Interviewer: The target is a helix-turn-helix transcriptional regulator from Parasutterella, possibly just one domain of it.

Target sequence: MSELNNDTTNIGAGKAAPICGVEGYLTKGSLCAFLGGKEKPLGKSTINDWMKERGFPRPIRLSQTLKLWRVSEVVQWVEAQASANDDYLEEAK

Starting antibody Fv, each chain numbered sequentially: VH: EVQLVQSGAEVKKPGESLKISCKGSGYSFTSYSIGWVRQMPGKGLEWMGIIYPDDSDTRYSPSFQGQVTISADKSISTAYLQWSSLKASDTAMYYCARDMGIGPTYYFWGQGTLVTVSS VL: DIQMTQSPSSLSASVGDRVTITCRASQSIGIFVNWYQQKPGKAPKLLIYAASYRASGVPSRFSGSGSGTDFTLTISSLQPEDFATYYCQQYWKLPVTFGQGTKVEVK

Co-folded model of the target and the binder:
């Protein structure tokens, strides 16, 4: 999370206004906090499961240990899941 | 279609108990958190707390810790907000809301439950 | 707790006006800000999430911007249905907090 606050680019910051060529990015840790909130971040294994089974966006791999997710792709996927839930019924378990 | 349907309006006296409900439908109840938001007459929105129904993890705003209990019964896809002893200052509209999969970002809202507490 | 301070508390505007509402966080919160619209007697409606992304079905005249501590909601050309109260909300940290609201009224 501190990376989002100290980065002069768009990681975690995302440009709301349609400013051409500007894109926010998240590390896996920042992504988990973005999705679940700082105090209950999403599990990293859940991200892996989502990429494997539910079409969650894959990261840009900058090195063996550095992967970045585009905020715009993440939010597009999340909102598609939220809207598609009108057609998705799962019993409470 | 995702819906959150809240229980009906309540008129109560100070000292009485109350439990109001929020029934979720059209989605997997355990896949999303439910937050409770108070709005006093003529005032803004106040976050009261959140429950994660899958494991019953519950977090409260400090202003409401010890004042209310948030719970859920996942077998009937229902979240609850309850008071053991109401005060006149509890008079407000109470909303439940479901997140969209990005933390407490409240995409779906119940219609609200008006609670009136008067002596 | 993170305080969210909106400005102005109220404003009067005419149809067609450009309206700008600002929200300042008491500490840096990245893009962890949402904007809601609320009309009298109705539940709030999500307009903007993650500082800048429009929720599904929200007209393109609504836009959000900012990161860190300063955030802006803009209505590029106010329509009659836009007279309402607007709230910013952070979720960087619990407890979730809302701004005090900005009432947009008919001039």
């Amino acid at each position: 999370m501190s990376e989002l606050n100290n980065d002069t680019t768009n990681i975690g910051a995302g440009k709301a206004a349609p400013i051409c060529g500007v894109e926010g990015y998240l590390t896996k840790g920042s992504l988990c906090a973005f999705l679940g909130g700082k105090e209950k971040p999403l599990g990293k294994s859940t991200i892996n499961d989502w990429m494997k089974e539910r079409g969650f966006p894959r990261p840009i791999r900058l090195s063996q240990t550095l992967k970045l997710w585009r905020v715009s792709e993440v939010v597009q996927w999340v909102e598609a899941q939220a809207s598609a839930n009108d057609d998705y019924l799962e019993e409470a378990k | 279609e995702v819906q959150l349907v809240q229980s009906g309006a309540e008129v109560k006296k100070p000292g009485e108990s109350l439990k109001i409900s929020c029934k979720g439908s059209g989605y997997s109840f355990t896949s999303y958190s439910i937050g409770w938001v108070r709005q006093m007459p003529g005032k803004g929105l106040e976050w009261m707390g959140i429950i994660y129904p899958d494991d019953s993890d519950t977090r409260y705003s400090p202003s409401f810790q010890g004042q209310v209990t948030i719970s859920a019964d996942k077998s009937i896809s229902t979240a609850y907000l309850q008071w053991s002893s109401l005060k006149a200052s509890d008079t407000a509209m109470y909303y439940c809301a479901r997140d969209m999969g990005i933390g407490p970002t409240y995409y779906f809202w119940g219609q609200g439950t008006l609670v009136t507490v008067s002596s | 707790d993170i305080q969210m301070t909106q400005s102005p508390s109220s404003l009067s505007a005419s149809v067609g006006d450009r309206v700008t509402i600002t929200c300042r966080a008491s500490q840096s919160i990245g893009i962890f800000v949402n904007w809601y619209q609320q009309k009298p007697g109705k539940a709030p409606k999500l307009l903007i999430y993650a500082a800048s992304y429009r929720a599904s079905g929200v007209p393109s005249r609504f836009s959000g911007s900012g990161s860190g501590t300063d955030f802006t909601l803009t209505i590029s050309s106010l329509q009659p249905e836009d007279f309402a109260t607007y709230y910013c909300q952070q979720y960087w940290k619990l407890p979730v907090t809302f701004g005090q609201g900005t009432k947009v009224e008919v001039k």

Designer: The structures are predicted, and every binding outcome is computed from them rather than measured.

Interviewer: What does light-chain L94R do to complex formation?

Designer: Complex formation is predicted to be strongly disfavoured. L94, in CDR-L3, packs against target E39, and with arginine there the antibody has no reliable pose. A positive charge beside a glutamate looks attractive, but E39 lies between target K38 and K40, so arginine may meet repulsion while giving up leucine's compact packing.

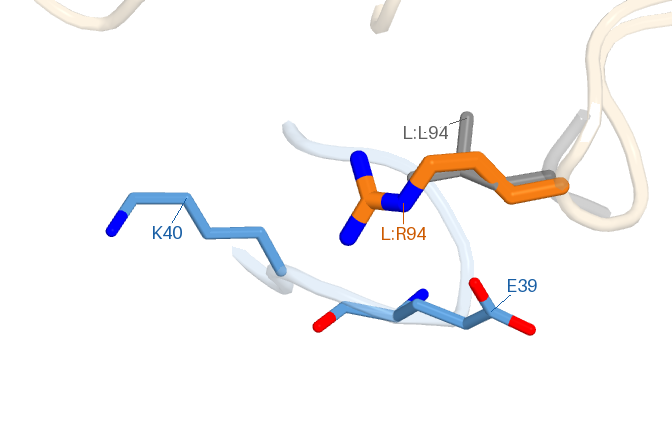
Light-chain L94R on the earlier pose near target E39 and K40, with the old side chain gray, the new one orange and the target blue. Throughout, dashed lines are the polar contacts of just the one model drawn; the text goes by what most predictions agree on, which may be fewer bonds.

Interviewer: Does light-chain F32W enhance binding?

Designer: No, it sharply reduces predicted binding. F32 in CDR-L1 rests against target F34, while the tryptophan candidate finds no dependable placement. Both side chains are aromatic, so my inference is that the double ring is too bulky for this spot.

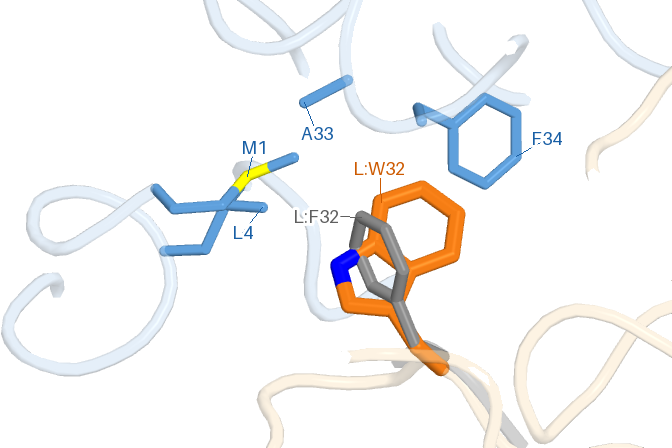
Light-chain F32W overlaid on the earlier pose, near target A33 and F34.

Interviewer: Give me a call on light-chain R54K+L94K: keep, cut or indifferent?

Designer: Cut; modelled binding is far worse. R54 in CDR-L2 only grazes target E79, and L94 packs on target E39. With both lysines, the complex cannot be placed with confidence. I can't separate the two mutations, but R54K preserves its charge, whereas L94K again puts a cation near the target's lysines, making it the likelier culprit.

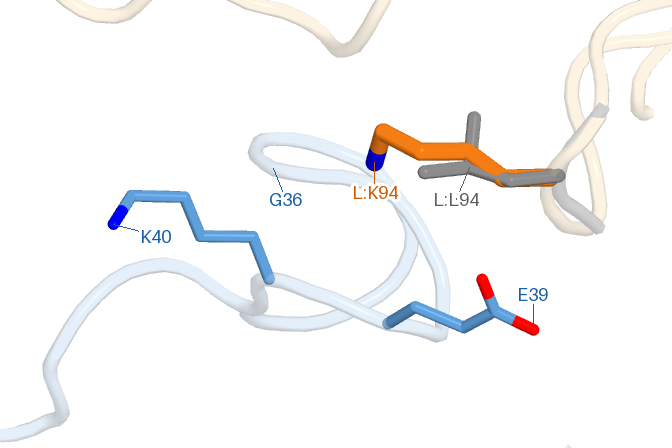
Light-chain L94K on the earlier pose, with target G36, E39 and K40.

Interviewer: Is light-chain A55H+W92Y a better binder than the working design?

Designer: No, it is predicted to be much poorer. A55 sits at the fringe of target E79, and W92 in CDR-L3 lies against target K38. The candidate has no convincing pose. Tyrosine offers less surface for the lysine's long side chain, and histidine may crowd a place that held only a methyl group. Either could be responsible.

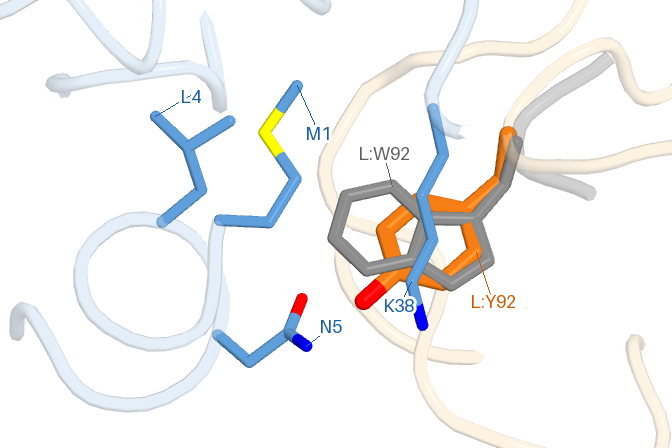
Light-chain W92Y on the earlier pose, near target L4, N5 and K38.

Interviewer: What's the verdict on light-chain Y49R?

Designer: Unfavourable, with far weaker predicted binding. Although Y49 is a framework residue, it packs on target V75 and E79 and hydrogen-bonds to that glutamate. Arginine could in principle form a salt bridge there, yet no trustworthy pose emerges. The site probably needs the flat ring to cover the valine while presenting a polar tip.

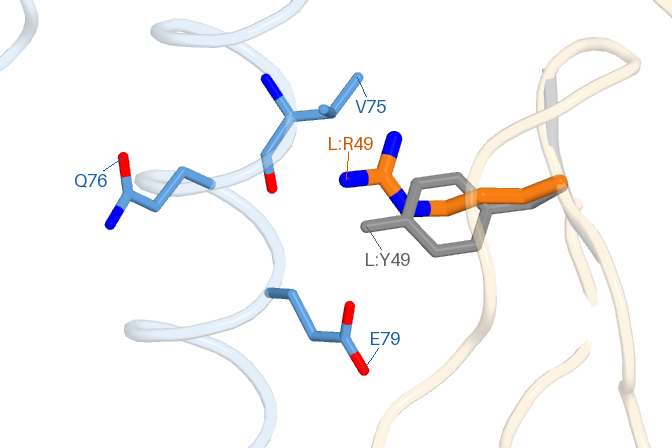
Light-chain Y49R on the earlier pose, facing target V75, Q76 and E79.

Interviewer: Does light-chain I31F+S56A do anything to binding?

Designer: Yes, it strengthens predicted binding, and this becomes the working design. I31 in CDR-L1 hardly reaches target F34 and V71. In a shifted pose, phenylalanine packs on both and on target C20. Position 56 hydrogen-bonds to target E79 through its backbone, so alanine keeps that bond. Better filling of a hydrophobic patch is the natural explanation, though neither mutation appears alone.

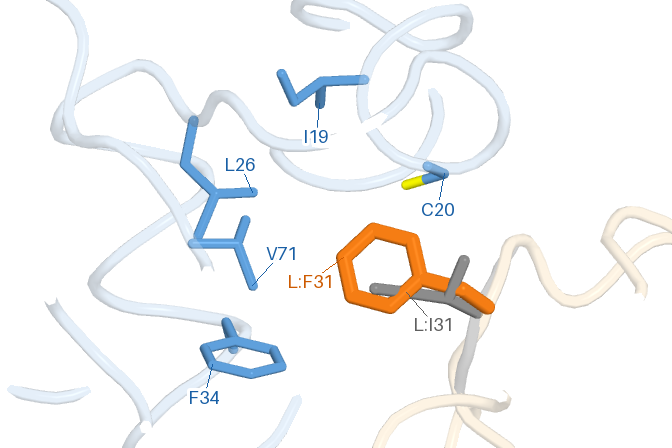
Light-chain I31F with the old binder laid onto the new pose, near target C20, F34 and V71.

Interviewer: How does heavy-chain Y107V affect complex formation?

Designer: It is predicted to be heavily disfavoured. Y107 in CDR-H3 hydrogen-bonds to target E79 and packs on both E79 and A82. Valine leaves the antibody without a settled pose. Short and branched, it presumably cannot reach across to that helix, and it has no hydroxyl to offer.

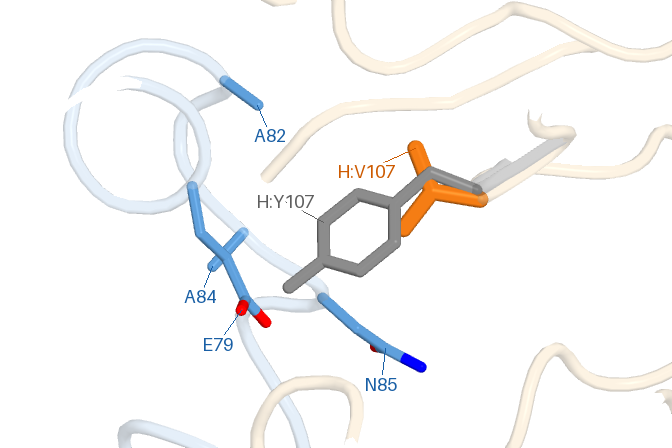
Heavy-chain Y107V on the earlier pose, beside target E79 and A82.

Interviewer: Does heavy-chain D57N + light-chain F31W enhance binding?

Designer: No, computed binding falls steeply. D57 in CDR-H2 forms a salt bridge with target K40, and F31 packs on target C20, F34 and V71. The candidate's placement is too uncertain to assign new contacts. Asparagine removes the bridge's negative charge and tryptophan may overfill the patch, but their separate costs are unknown.

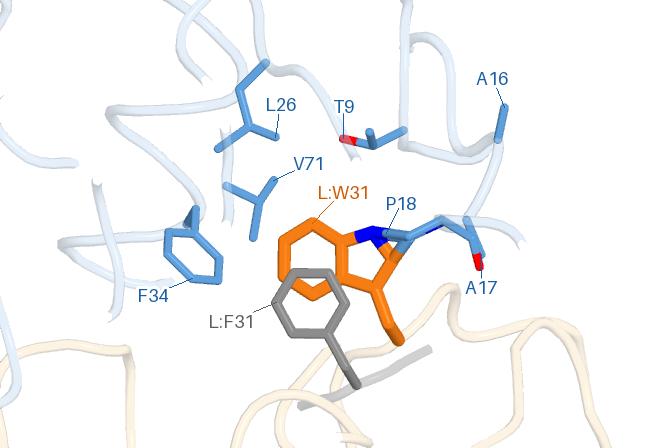
Light-chain F31W among target P18, L26, F34 and V71.

Interviewer: Keep, cut or indifferent on light-chain F32Y+K93S?

Designer: Keep; predicted binding improves, so both join the working design. Tyrosine packs on target F34 as phenylalanine did, adding a hydroxyl without tryptophan's width. K93 in CDR-L3 presses against target K38, positive against positive, whereas serine only brushes target K38 and E39. Relief of that repulsion is plausible, but the pose also shifts and the tyrosine may contribute.

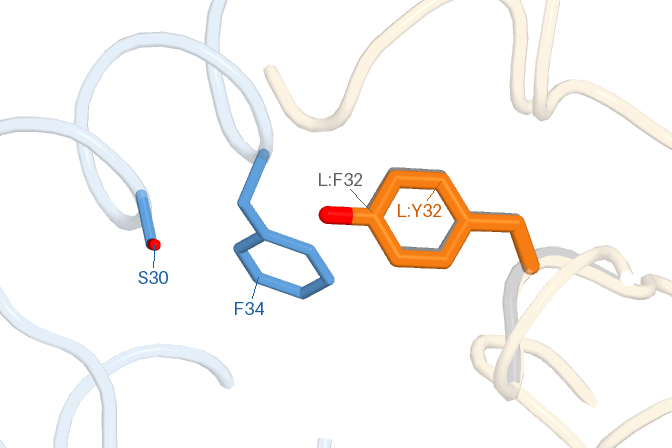
Light-chain F32Y with the old binder laid onto the new pose, next to target S30 and F34.

Interviewer: Does heavy-chain D57G+Y107F make a better binder than the working design?

Designer: No, a far poorer one in the prediction, with no reliable pose. Glycine removes the side chain that bridges to target K40. Phenylalanine retains the ring that packs on target E79, A82 and S83, but lacks the hydroxyl for bonding to E79. Two polar contacts go at once, so I can't say which matters more.

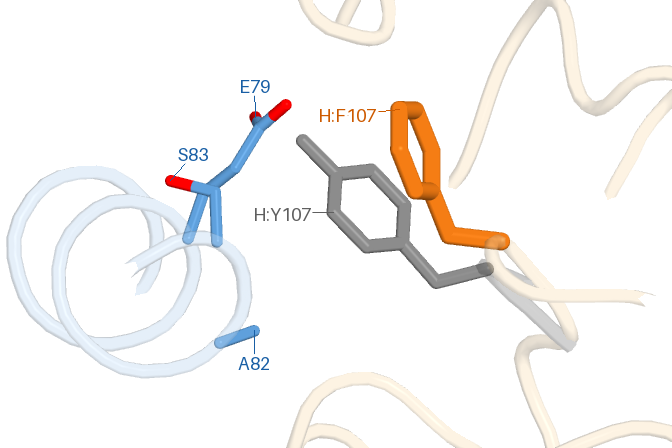
Heavy-chain Y107F on the earlier pose, alongside target E79, A82 and S83.

Interviewer: And the verdict on heavy-chain Y32L+Y107M?

Designer: Unfavourable; binding is expected to be much weaker. Y32 in CDR-H1 skims target Q81 and A82, and leucine makes no lasting contact. Methionine at 107 merely grazes target E79, giving up tyrosine's hydrogen bond and packing. As the pose moves, heavy-chain R98 loses its bond to the target A82 backbone and light-chain F31 leaves target V71. Heavy-chain F29 gains packing on target W50 and W77, apparently too little to compensate.

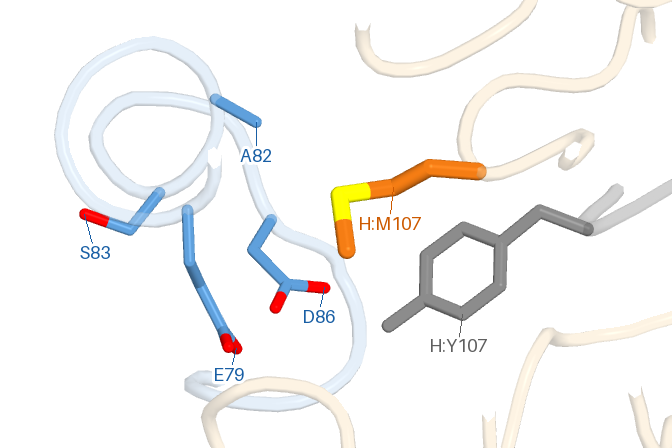
Heavy-chain Y107M near target E79, A82, S83 and D86.

Interviewer: Does heavy-chain Y32M + light-chain Y53M change binding at all?

Designer: Yes, it greatly weakens modelled binding, leaving the pose undetermined. Heavy-chain Y32 is peripheral, just touching target Q81 and A82, but light-chain Y53 in CDR-L2 spans target V71, S72 and V75. A flexible methionine may cover that surface less well than a rigid ring, though the heavy-chain mutation could share the blame.

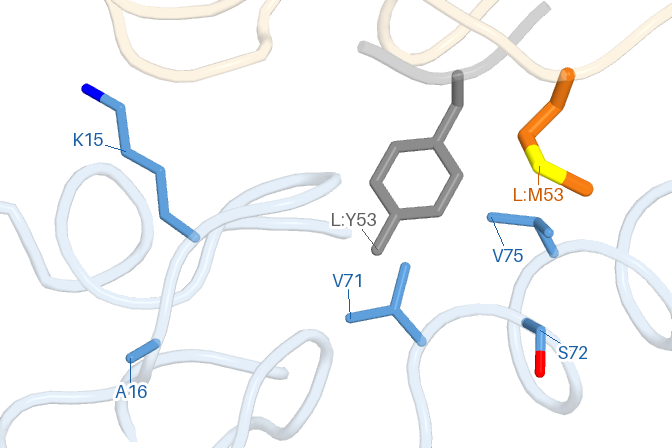
Light-chain Y53M by target V71, S72 and V75.

Interviewer: What do you predict for complex formation with heavy-chain G103Y?

Designer: It is predicted to be strongly disfavoured. G103 in CDR-H3 makes backbone-to-backbone hydrogen bonds with target F34 and L35. Tyrosine keeps the L35 bond and adds packing on target G36 and G37, but loses the F34 bond. Glycine probably lets the loop approach closely in a shape that a large side chain disturbs, and the extra packing doesn't make up for it.

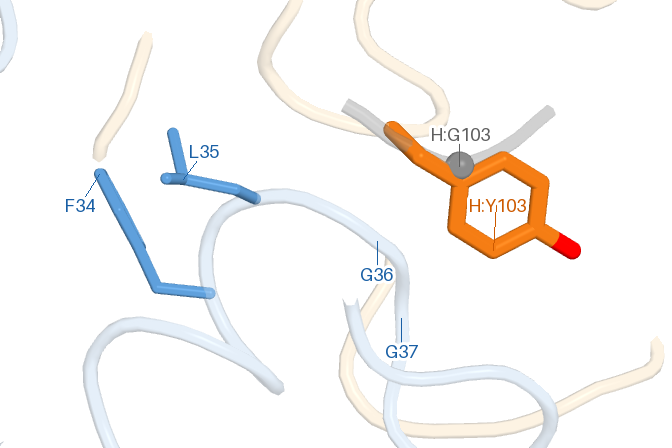
Heavy-chain G103Y with target F34, L35, G36 and G37.

Interviewer: Does light-chain Y91F enhance binding?

Designer: Yes, it enhances predicted binding and is carried forward. In the starting design, Y91 in CDR-L3 hydrogen-bonds to the target F34 backbone, but in the working design it has little contact with that residue. Phenylalanine packs against F34 as the pose adjusts. I infer that dropping a hydroxyl that no longer bonds to the target lets the ring settle in.

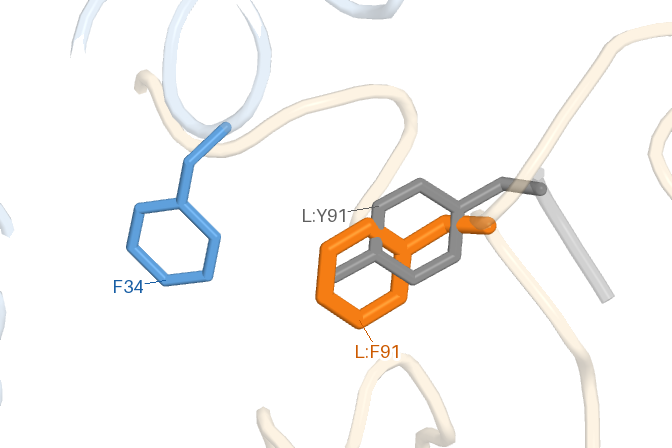
Light-chain Y91F beside target F34.

Interviewer: Your call on light-chain Y53K?

Designer: Cut; predicted binding worsens. Tyrosine covers target V71, S72 and V75, while lysine holds only V75. The pose shifts and light-chain F31 picks up target G21, without making good the loss. This single mutation supports the idea that position 53 needs a broad ring more than a long, flexible chain.

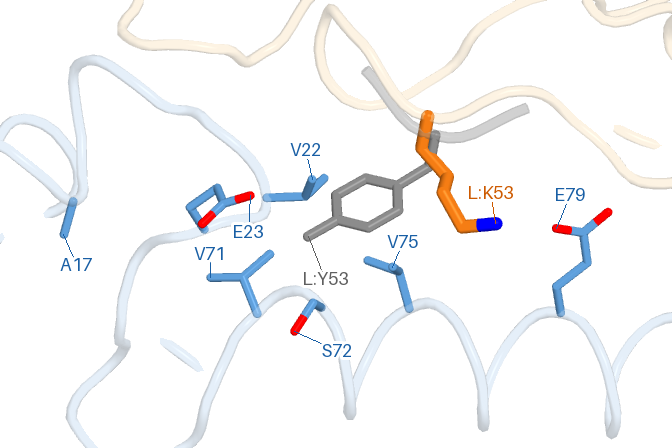
Light-chain Y53K near target V71, S72, V75 and E79.

Interviewer: Is light-chain G30D+V33L better than the working design?

Designer: No, they're predicted to be on par, so the working design stays. Neither CDR-L1 position makes a consistent target contact before or after. The pose moves, but the added charge and the larger hydrophobic side chain seem to have nothing on the target to engage.

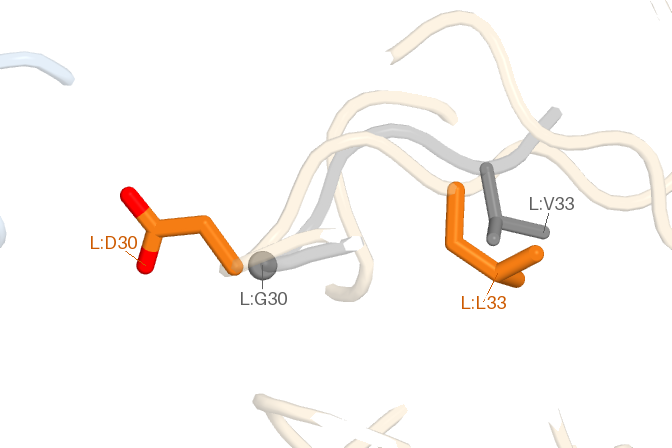
Light-chain G30D+V33L, with no target residue near enough to draw.

Interviewer: What's the verdict on light-chain Y32L+A55P?

Designer: Neutral. Predicted binding is about the same, and neither mutation is kept. Leucine still packs on target F34 and adds target A13, while proline, like alanine, only brushes target E79. In the shifted pose, heavy-chain Y107 loses its bond and packing with target E79, light-chain W92 leaves target K38, and heavy-chain R59 nears the like-charged target K40. The contacts don't explain why those losses cost so little, but they suggest the Y107 hydrogen bond is not always essential.

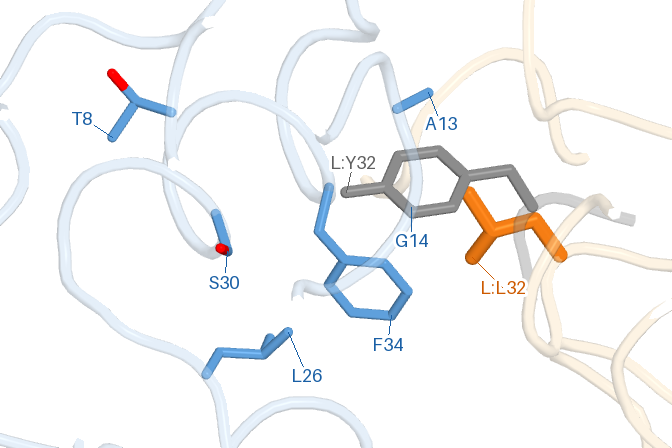
Light-chain Y32L near target A13, S30 and F34.

Interviewer: Does heavy-chain G26A + light-chain Y49D do anything to binding?

Designer: Yes, it weakens predicted binding severely, and no credible pose remains. G26 in CDR-H1 has only a glancing contact with target D86. Aspartate at 49 removes the ring from target V75 and puts a negative charge by target E79. With arginine also faring badly there, I suspect the loss of tyrosine, although G26A is never assessed alone.

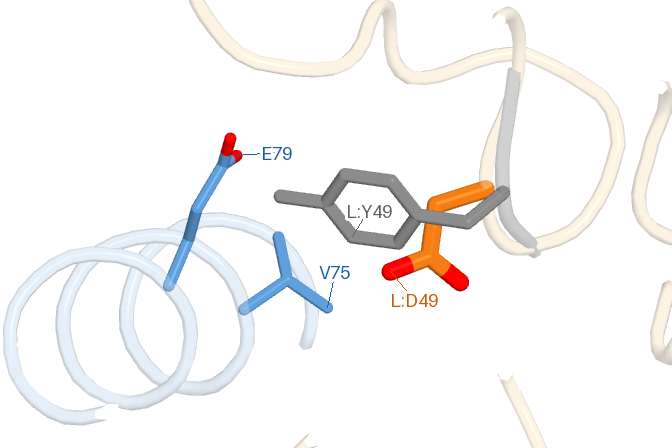
Light-chain Y49D on the earlier pose, opposite target V75 and E79.

Interviewer: Which design comes out best overall?

Designer: The one carrying light-chain I31F+F32Y+S56A+Y91F+K93S, with the heavy chain unchanged. It is predicted to bind far better than the starting design, and its interface is modelled with confidence.

Final sequence: VH: EVQLVQSGAEVKKPGESLKISCKGSGYSFTSYSIGWVRQMPGKGLEWMGIIYPDDSDTRYSPSFQGQVTISADKSISTAYLQWSSLKASDTAMYYCARDMGIGPTYYFWGQGTLVTVSS VL: DIQMTQSPSSLSASVGDRVTITCRASQSIGFYVNWYQQKPGKAPKLLIYAASYRAAGVPSRFSGSGSGTDFTLTISSLQPEDFATYYCQQFWSLPVTFGQGTKVEVK

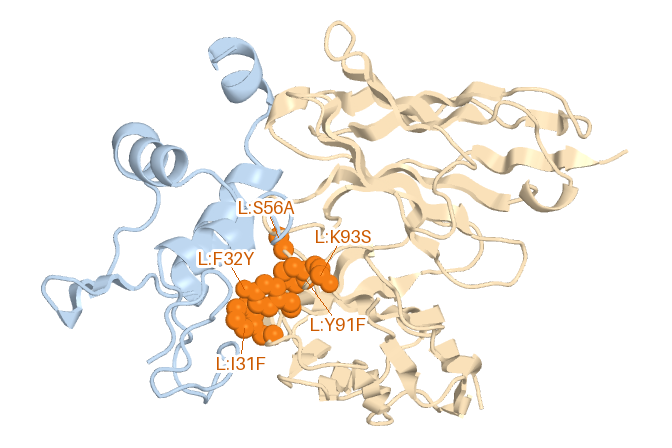
The whole final complex, with the target pale blue, the binder pale orange and side chains that differ from the start as orange spheres.

Interviewer: So what does this target want from a binder?

Designer: The predictions favour a close hydrophobic fit around target F34, supplied by light-chain F31, Y32, A50 and F91 and heavy-chain I102, which also covers target V75 and V78. Size matters: light-chain position 32 accommodates phenylalanine, tyrosine or, in one paired candidate, leucine, but not tryptophan. Heavy-chain 103 is best left as glycine, bonding to the backbone of target F34 and L35.

Along the target helix from V71 to A82, they favour tyrosines at light-chain 49 and 53 and heavy-chain 107. Their rings cover the surface, and Y49 and Y107 also hydrogen-bond to target E79. Every candidate replacing one of the three is predicted to bind worse.

At the target's K38, E39 and K40 loop, they favour heavy-chain D55 and D57 pairing with K40, light-chain W92 against K38 and light-chain L94 against E39, although the evidence for W92 and D57 comes from paired mutations and D55 is never varied. They lean towards a small neutral residue at light-chain 93, and they argue against a positive charge at light-chain 94, even with a glutamate so close.